A tyrosine on one helix of phage tail assembly chaperone G, from Enterococcus, lay where the heavy-chain and light-chain loops of the starting antibody Fv met. All structures and binding outcomes here were predicted by computer, and none came from an experiment.

Target sequence, possibly a single domain: MAIKIKFKLNGKNRTFTQQTINARKMRKLFKFYSDMSKVENGETTKSELDVLDDMLILVENFFDDQDVNFDNLLDGLEATELMPTLQDVFEQVAQLGQDEKKI

Starting Fv, numbered sequentially along each chain: VH: EVQLVESGGGLVQPGGSLRLSCAASGFSSRYSAMHWVRQAPGKGLEWVASIKLFRGSTYYADSVKGRFTISADTSKNTAYLQMNSLRAEDTAVYYCARDSEDYLLNFPSYFAYWGQGTLVTVSS VL: DIQMTQSPSSLSASVGDRVTITCRASQDEYTVYAWYQQKPGKAPKLLIYSASKLQSGVPSRFSGSRSGTDFTLTISSLQPEDFATYYCQQFDILIMQWTFGQGTKVEIK

The two are predicted to dock like this:
């Protein structure tokens, strides 16, 4: 099961694929979701910019391809597509755990 | 103005099939989710299924997995619920719902907008 | 296997009373909470999201609070239009699952 992200790099629409997500990467996602549930419930505060930066760093860490990085994501995605694109990657990673439970 | 209009409810025999539609208008983003929530007569609310519109990811309650399929046609701004192998316990008013469209922290955690509901009766 | 236990199932109250409704979740990791009001023959209406934030247009007499897995909806001074059924709801952000409590009917005493 592979995860994918699409963004523009060097003027061209590119698709980047990560074949596997190891336990360390999955744990970072779980930590992010745990933190975000506390923010959503008003238990902690975190600026929108800090949340965005955390998501960019996480997506960068999910992909071994070094072209998937903080700056290229910011440059290669339209403003209206940035957050949904990052969230979609997170959902793909989360679904890997769900699919394993089914098997 | 945000509107959600369900259609396709009716009377069906056990084991039958029915397809519900939810037409949405007034939404400005393809990134929100569309949801189905049902309420059996005299009973509480039960979440049924959700679809995120960006990639089409689908999620189901355990009670309907394998029998119901949620889908969407973003060109028509419409979601569908295909219900197969219907049982008497599926009798309910089926509501279409949507989360709000916030740019950041837009988790589809709550149902900000609701349709009027459409009644499905499964009876022999 | 996420469960929501809402109490009471019903209550009788007078206009002006302080009303408290409680939900208990089976876990509090990865979860976000909301409250809904439903009047007979109508669709539910969102009251409280993110455990304690008021939805636009909801009167300030409604408030939500959380302590661990216990979530409370409070109506500080009950009004005639508040006689309805109230539902709590949790959402598990990790597994993308929504769960409602069984509801609390608030009736005229």
């Amino acid at each position: 099961m592979a995860i994918k992200i699409k963004f523009k790099l060097n003027g061209k629409n590119r698709t980047f694929t990560q074949q596997t997500i190891n336990a360390r990467k999955m744990r970072k996602l779980f930590k992010f979701y745990s933190d975000m549930s506390k923010v959503e419930n008003g238990e902690t505060t975190k600026s929108e910019l800090d949340v965005l930066d955390d998501m960019l760093i996480l997506v960068e860490n999910f992909f071994d391809d070094q072209d998937v990085n903080f700056d290229n994501l910011l440059d290669g995605l339209e403003a209206t597509e940035l957050m949904p694109t990052l969230q979609d990657v997170f959902e793909q990673v989360a679904q890997l755990g769900q699919d394993e439970k089914k098997i | 103005e945000v509107q959600l209009v369900e259609s396709g409810g009716g009377l069906v025999q056990p084991g039958g099939s029915l397809r519900l539609s939810c037409a949405a208008s007034g939404f400005s983003s393809r990134y929100s989710a569309m949801h189905w929530v049902r309420q059996a007569p005299g009973k509480g609310l039960e979440w049924v299924a959700s679809i995120k519109l960006f990639r089409g990811s689908t999620y189901y309650a355990d009670s309907v997995k394998g029998r119901f399929t949620i889908s969407a046609d973003t060109s028509k701004n419409t979601a569908y619920l295909q219900m197969n192998s219907l049982r008497a316990e599926d009798t309910a008013v089926y509501y279409c719902a949507r989360d709000s469209e916030d740019y950041l922290l837009n988790f589809p955690s709550y149902f900000a907008y609701w349709g009027q509901g459409t009644l499905v009766t499964v009876s022999s | 296997d996420i469960q929501m236990t809402q109490s009471p199932s019903s209550l009788s109250a007078s206009v002006g009373d302080r009303v408290t409704i409680t939900c208990r979740a089976s876990q509090d990791e990865y979860t976000v909470y909301a409250w809904y009001q439903q009047k007979p023959g109508k669709a539910p209406k969102l009251l409280i999201y993110s455990a304690s934030k008021l939805q636009s247009g909801v009167p300030s007499r409604f408030s939500g609070s959380r302590s661990g897995t216990d979530f409370t909806l409070t109506i500080s001074s009950l009004q005639p239009e508040d006689f309805a059924t109230y539902y709590c709801q949790q959402f598990d952000i990790l597994i993308m699952q929504w769960t409602f409590g069984q509801g609390t009917k608030v009736e005229i005493k």

The light chain covered target Tyr33 and its neighbours from Phe30 to Glu43. The heavy chain reached across to target Pro84 and the acidic residues Glu81, Asp88 and Glu91. Each mutant was built from the best design up to that point, the parent sequence, and compared with it.

The first mutant combined heavy-chain Y31K in CDR-H1 with light-chain E29Q in CDR-L1. The tyrosine had lain against target Thr80 and Pro84, hydrogen bonding to the Thr80 backbone, and the glutamate had bonded to target Ser34. Predicted binding was essentially unchanged. The lysine kept only Pro84 and the glutamine had no steady partner, though new light-chain contacts with target Asn41 may have compensated.

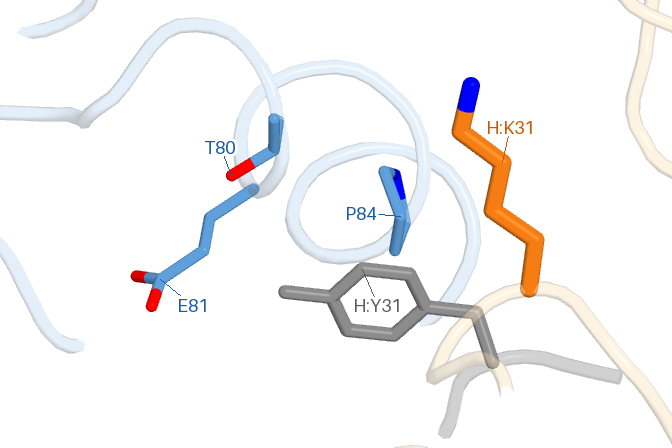
Heavy-chain Y31K near target Thr80, Glu81 and Pro84, with the old side chain gray, the new one orange and target residues blue. Dashes in these pictures mark polar contacts in a single prediction; only those that persist from model to model count as bonds in the text.

Light-chain E29H and Y33V replaced the partners of target Ser34 and Asn41, respectively. The pair was predicted to be neutral. Histidine preserved the bond to Ser34, and valine bonded to Asn41 through its backbone, suggesting that neither original side chain was essential.

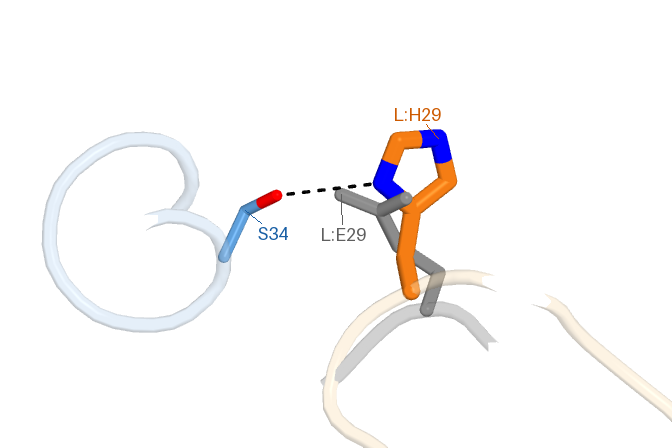
Light-chain E29H beside target Ser34.

Heavy-chain R55G removed a CDR-H2 arginine that touched target Gln92 and formed a salt bridge with Asp88. With it came heavy-chain Y103L in CDR-H3, where the tyrosine only grazed target Met83. Predicted binding stayed about the same. Neither new residue made steady contact, but heavy-chain Tyr59 and Asn106 gained hydrogen bonds to target Glu91 and Gln87, perhaps offsetting the lost bridge.

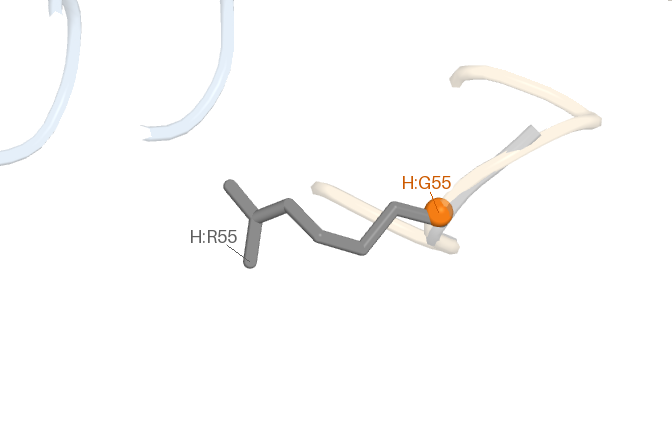
Heavy-chain R55G, with the old binder laid onto the new pose and no target residue near enough to draw.

Heavy-chain Y103R changed the same peripheral tyrosine, while light-chain V32T replaced a valine resting against target Ser37 and Glu40. These substitutions were predicted to be harmless. The arginine formed a salt bridge with Glu40 and the threonine bonded to target Asn41, but heavy-chain Phe107 lost Glu40. The polar gains may simply have balanced the lost packing.

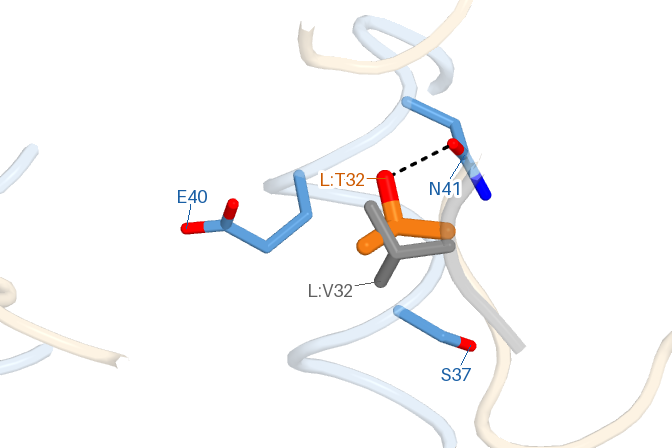
Light-chain V32T with target Ser37, Glu40 and Asn41.

Heavy-chain R55G, removing the bridge to target Asp88, was next paired with light-chain I93T in CDR-L3, where isoleucine lay against target Tyr33. Predicted binding was reduced, and the complex could not be modelled with confidence. Since R55G had been tolerated in another pairing, suspicion fell on placing a small polar residue beside the aromatic ring, though I93T was not tested alone.

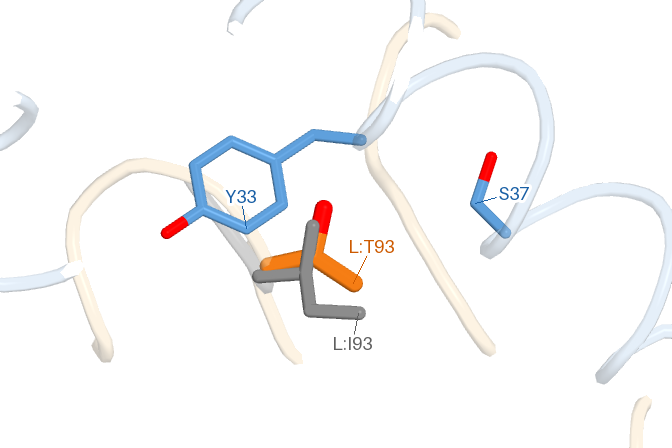
Light-chain I93T near target Tyr33 and Ser37.

Heavy-chain F54H and F107L replaced two phenylalanines, the first covering target Pro84, Thr85 and Asp88, the second Tyr33, Met36 and Glu40. The mutant was about level with the parent sequence by the score. Histidine retained only Pro84 and leucine only Glu40. A new bond from heavy-chain Ser57 to target Glu91 may have made up some of the difference.

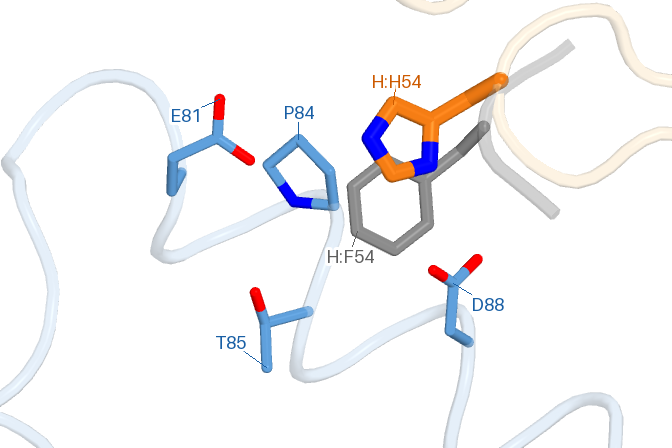
Heavy-chain F54H with target Glu81, Pro84, Thr85 and Asp88.

Another mutant joined heavy-chain R55L to light-chain V32A and S50T. The arginine had paired with target Asp88, the valine had touched Ser37 and Glu40, and the CDR-L2 serine had bonded to the Glu40 backbone. The combination was predicted to be deleterious. No reliable pose emerged, so the loss could not be traced to any contact.

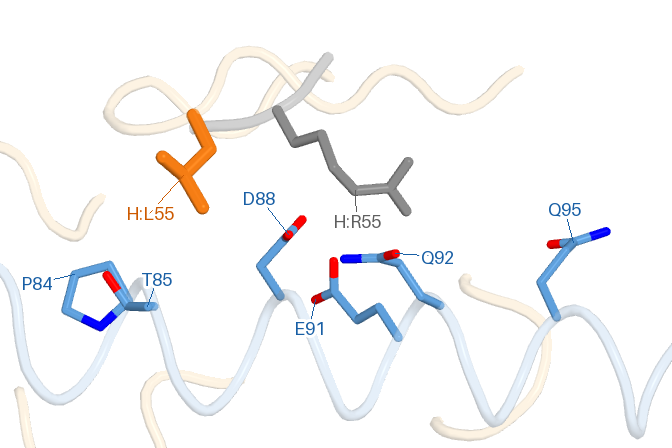
Heavy-chain R55L among target Pro84, Thr85, Asp88, Glu91, Gln92 and Gln95.

Heavy-chain Y59Q altered a tyrosine that brushed target Glu91 and Gln95, and light-chain T31S a threonine whose backbone bonded to target Asn41. Predicted binding hardly moved. The glutamine found no steady partner, while serine kept the bond, as expected for an interaction made by the main chain.

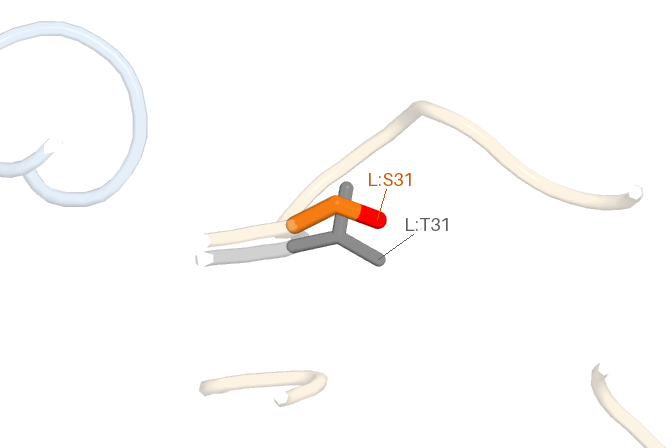
Light-chain T31S, with no target residue near enough to draw.

Heavy-chain S57N was combined with light-chain I93Y. The serine had been just within reach of target Glu91, and the isoleucine had touched target Tyr33. Predicted binding was improved, and this mutant became the parent sequence. Asparagine hydrogen bonded to target Asp88 and Glu91, while tyrosine spread across Tyr33, Met36 and Ser37. An amide donor suits carboxylates and a larger side chain can cover more of a helix, so either could have contributed.

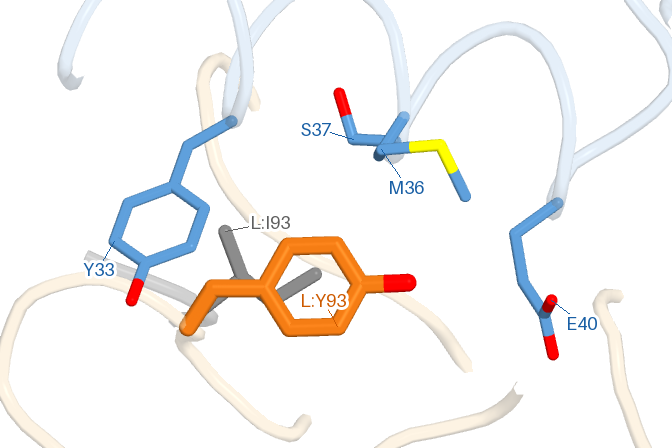
Light-chain I93Y with target Tyr33, Met36, Ser37 and Glu40.

Light-chain Y33F and A51V changed two residues that only skimmed target Asn41. The mutant was inferior by the score. Phenylalanine remained marginal, valine pressed against Asn41, and light-chain Glu29 lost a backbone bond to target Ser37. Added bulk may have nudged CDR-L1, but the contacts gave no firm explanation.

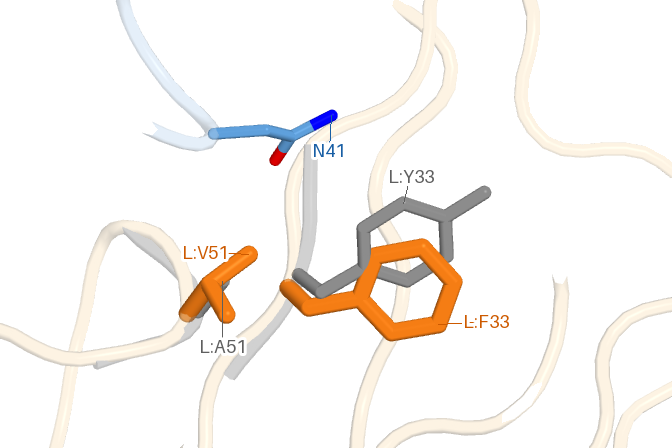
Light-chain A51V and Y33F beside target Asn41.

Light-chain V32L, S50N and Y93M came next. The valine and serine had contacted target Glu40, and the tyrosine had covered Tyr33, Met36 and Ser37. Predicted binding was weaker. The replacements kept those contacts, but elsewhere heavy-chain Phe107 left target Gln87, heavy-chain Tyr110 lost a bond to Glu40, and light-chain Glu29 lost one to Ser37. Larger residues around Glu40 may have disturbed the fit.

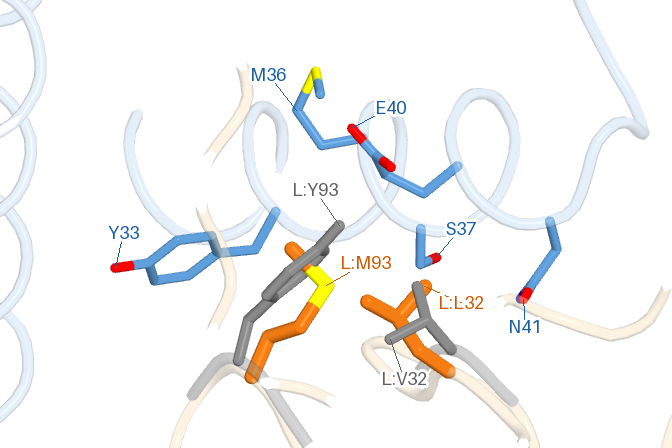
Light-chain Y93M and V32L with target Tyr33, Met36, Ser37, Glu40 and Asn41.

Heavy-chain Y103L, at a position without steady contact, accompanied light-chain T31G and Y93L. The threonine backbone had bonded to target Asn41, and the light-chain tyrosine had spanned Tyr33, Met36 and Ser37. The set was predicted to be beneficial and was carried forward. Light-chain Leu93 covered the same patch, heavy-chain Leu103 stayed clear of the target, and the glycine backbone bonded to both Ser37 and Asn41. Glycine plausibly let the loop settle closer. The peripheral contacts lost in the previous mutant disappeared here too, so they were unlikely to explain its decline alone.

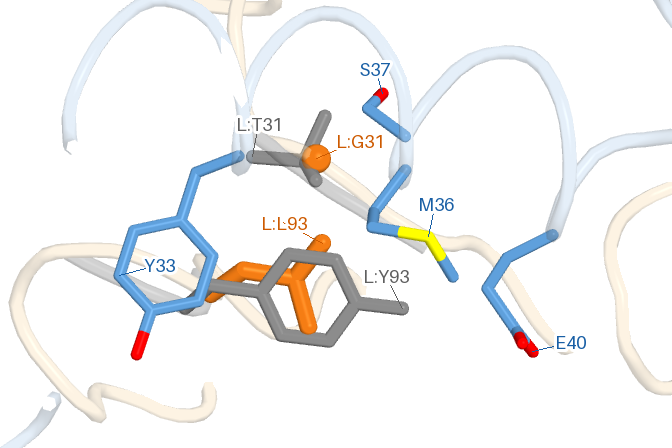
Light-chain Y93L and T31G with target Tyr33, Met36, Ser37 and Glu40.

Heavy-chain L104Y and L105F replaced adjacent CDR-H3 leucines, one touching target Glu48 and the other Met36, Val51 and Met83. Predicted binding was stronger, making this the new parent sequence. The tyrosine lay across target Thr80, Met83 and Pro84, bonded to the Ala79 backbone, and used its own backbone to bond to Gln87. The phenylalanine met Glu48 and Met83, while heavy-chain Arg55 shifted to a salt bridge with target Glu81. Aromatic rings probably suited the nonpolar methionine and proline surface, although their separate contributions were unresolved.

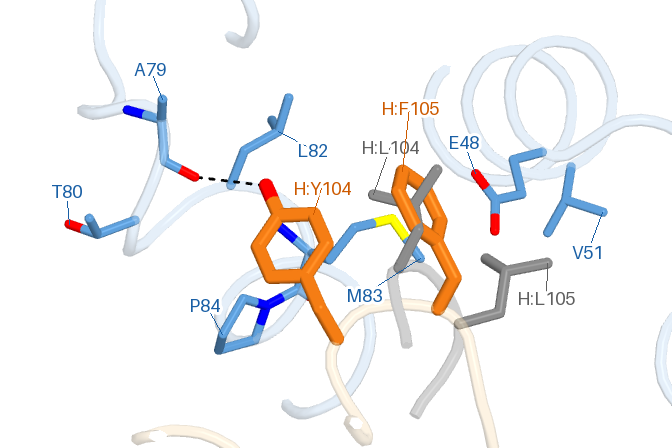
Heavy-chain L104Y and L105F with target Glu48, Val51, Ala79, Thr80, Leu82, Met83 and Pro84.

Heavy-chain Y104D exchanged that tyrosine, with its contacts from target Ala79 to Gln87, while heavy-chain F107Y altered the ring touching target Tyr33 and Glu40. Predicted binding was greatly reduced. The aspartate lost the tyrosine's contacts and sat near the like charge of target Glu48, and heavy-chain Tyr107 moved to Gln87. Lost packing and repulsion were likely causes, though F107Y may have shared the blame.

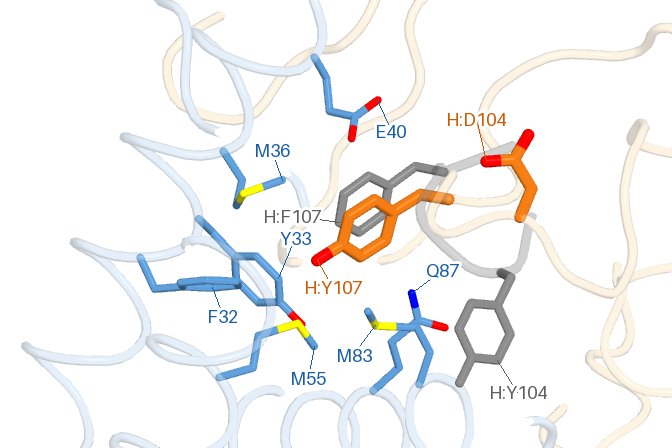
Heavy-chain Y104D and F107Y with target Phe32, Tyr33, Met36, Glu40, Met55, Met83 and Gln87.

Heavy-chain R30L and R55S were tried with light-chain I95Y. The first arginine had grazed target Thr80, the second had engaged Glu81, Pro84 and Thr85, and the isoleucine had touched Gln98. Together they were predicted to be harmful. The new tyrosine bonded to target Gln98 and Lys101, but the leucine made no steady contact and the serine touched only Asp88. Heavy-chain Tyr104 also lost Pro84 and Gln87, suggesting that the arginine at heavy-chain 55 had helped hold this arrangement.

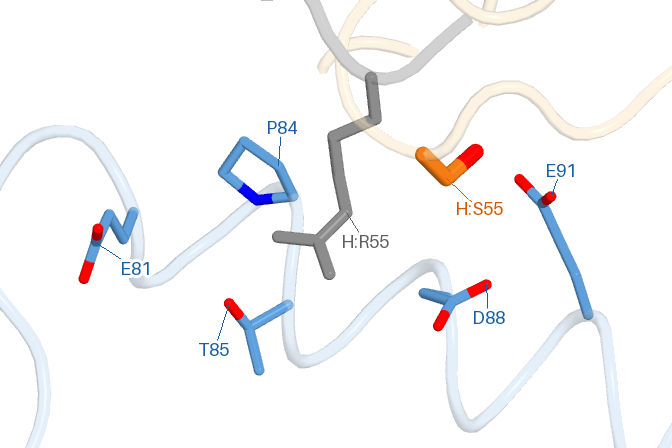
Heavy-chain R55S with target Glu81, Pro84, Thr85, Asp88 and Glu91.

Heavy-chain Y59G removed a ring now hydrogen bonded to target Glu91, and light-chain D28N changed a residue at the fringe of target Ser37. The predicted effect was neutral, and the parent sequence stood. Glycine lost the contact, asparagine stayed marginal, and heavy-chain Leu103 gained a backbone bond to target Gln87. The tyrosine's bond appeared dispensable.

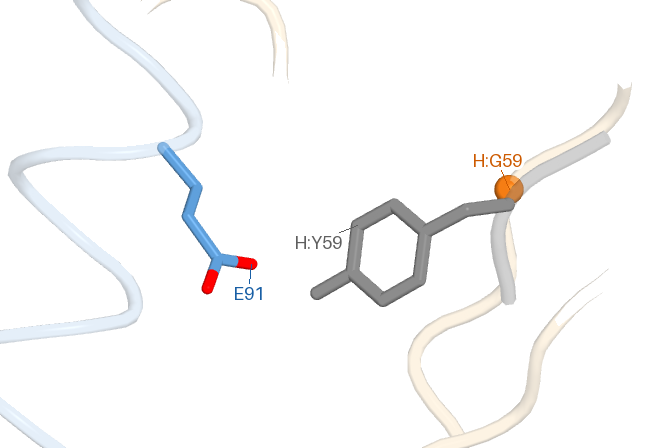
Heavy-chain Y59G near target Glu91.

Heavy-chain R55G, D102E and F107L were then combined. The arginine had held target Glu81, Pro84 and Thr85, the aspartate had no steady partner, and the phenylalanine had touched Tyr33 and Glu40. This mutant proved inferior by the score. Only the leucine made even light contact, and heavy-chain Tyr104 lost target Ala79, Met83 and Pro84. R55G and F107L had each been tolerated in mutants of the starting design, so one or both original residues may have mattered more in the rearranged interface.

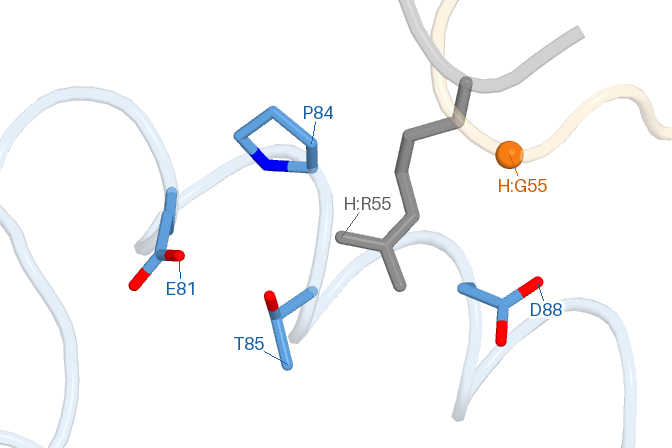
Heavy-chain R55G with target Glu81, Pro84, Thr85 and Asp88.

Heavy-chain Y104F removed the hydroxyl from the tyrosine bonded to the target Ala79 backbone, while light-chain L94F enlarged a residue lying against target Phe30 and Tyr33. Predicted binding was much weaker. Heavy-chain Phe104 shifted to target Glu48, Leu52 and Met83, and heavy-chain Arg55 lost its bridge to Glu81. Light-chain Phe94 extended to target Ala94, Gly97 and Gln98. The hydroxyl may have anchored the heavy-chain ring, though the bulkier light-chain residue could also have displaced the Fv.

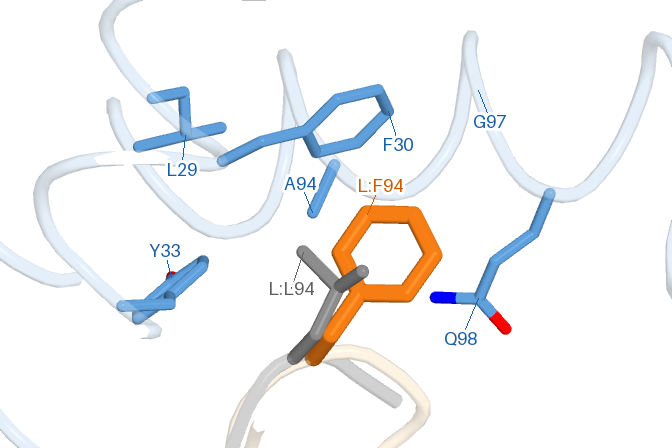
Light-chain L94F with target Leu29, Phe30, Tyr33, Ala94, Gly97 and Gln98.

The best design overall carried heavy-chain S57N, Y103L, L104Y and L105F with light-chain T31G and I93L. Its predicted binding was greatly improved over the start, and its interface was modelled with confidence.

Final sequence: VH: EVQLVESGGGLVQPGGSLRLSCAASGFSSRYSAMHWVRQAPGKGLEWVASIKLFRGNTYYADSVKGRFTISADTSKNTAYLQMNSLRAEDTAVYYCARDSEDLYFNFPSYFAYWGQGTLVTVSS VL: DIQMTQSPSSLSASVGDRVTITCRASQDEYGVYAWYQQKPGKAPKLLIYSASKLQSGVPSRFSGSRSGTDFTLTISSLQPEDFATYYCQQFDLLIMQWTFGQGTKVEIK

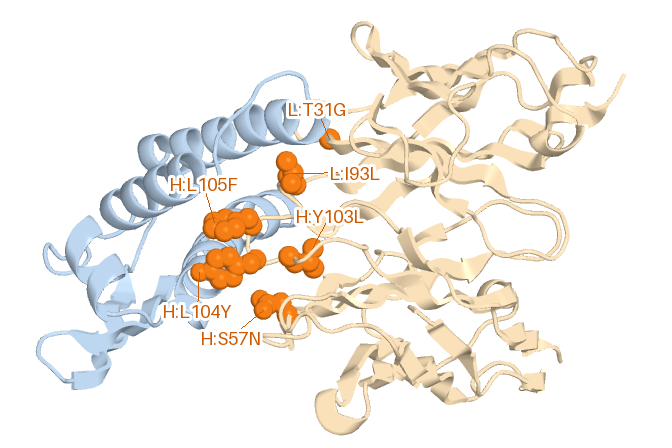
The final complex, with the target pale blue, the binder pale orange and side chains that differ from the start shown as orange spheres.

The predictions favored covering two nonpolar patches on this target. Around target Met83 and Pro84, they favored tyrosine at heavy-chain 104, able to bond to the Ala79 backbone, alongside phenylalanine at heavy-chain 105. Around target Phe30, Tyr33 and Met36, they favored leucines at light-chain 93 and 94, supported by light-chain Tyr30 and heavy-chain Phe107. The acidic flank was best met by arginine at heavy-chain 55 for target Glu81 and asparagine at heavy-chain 57 for Asp88, while glycine at light-chain 31 offered its backbone to target Ser37 and Asn41. Heavy-chain 59 and 103 and light-chain 29 appeared tolerant.

The predictions argued against replacing heavy-chain Tyr104, whether with an acid near target Glu48 or a ring lacking the hydroxyl, and against removing heavy-chain Arg55 once that tyrosine was present. They also disfavored a small polar residue at light-chain 93 and extra bulk at light-chain 32, 50 and 51. Each of these preferences was inferred from substitutions made in combination.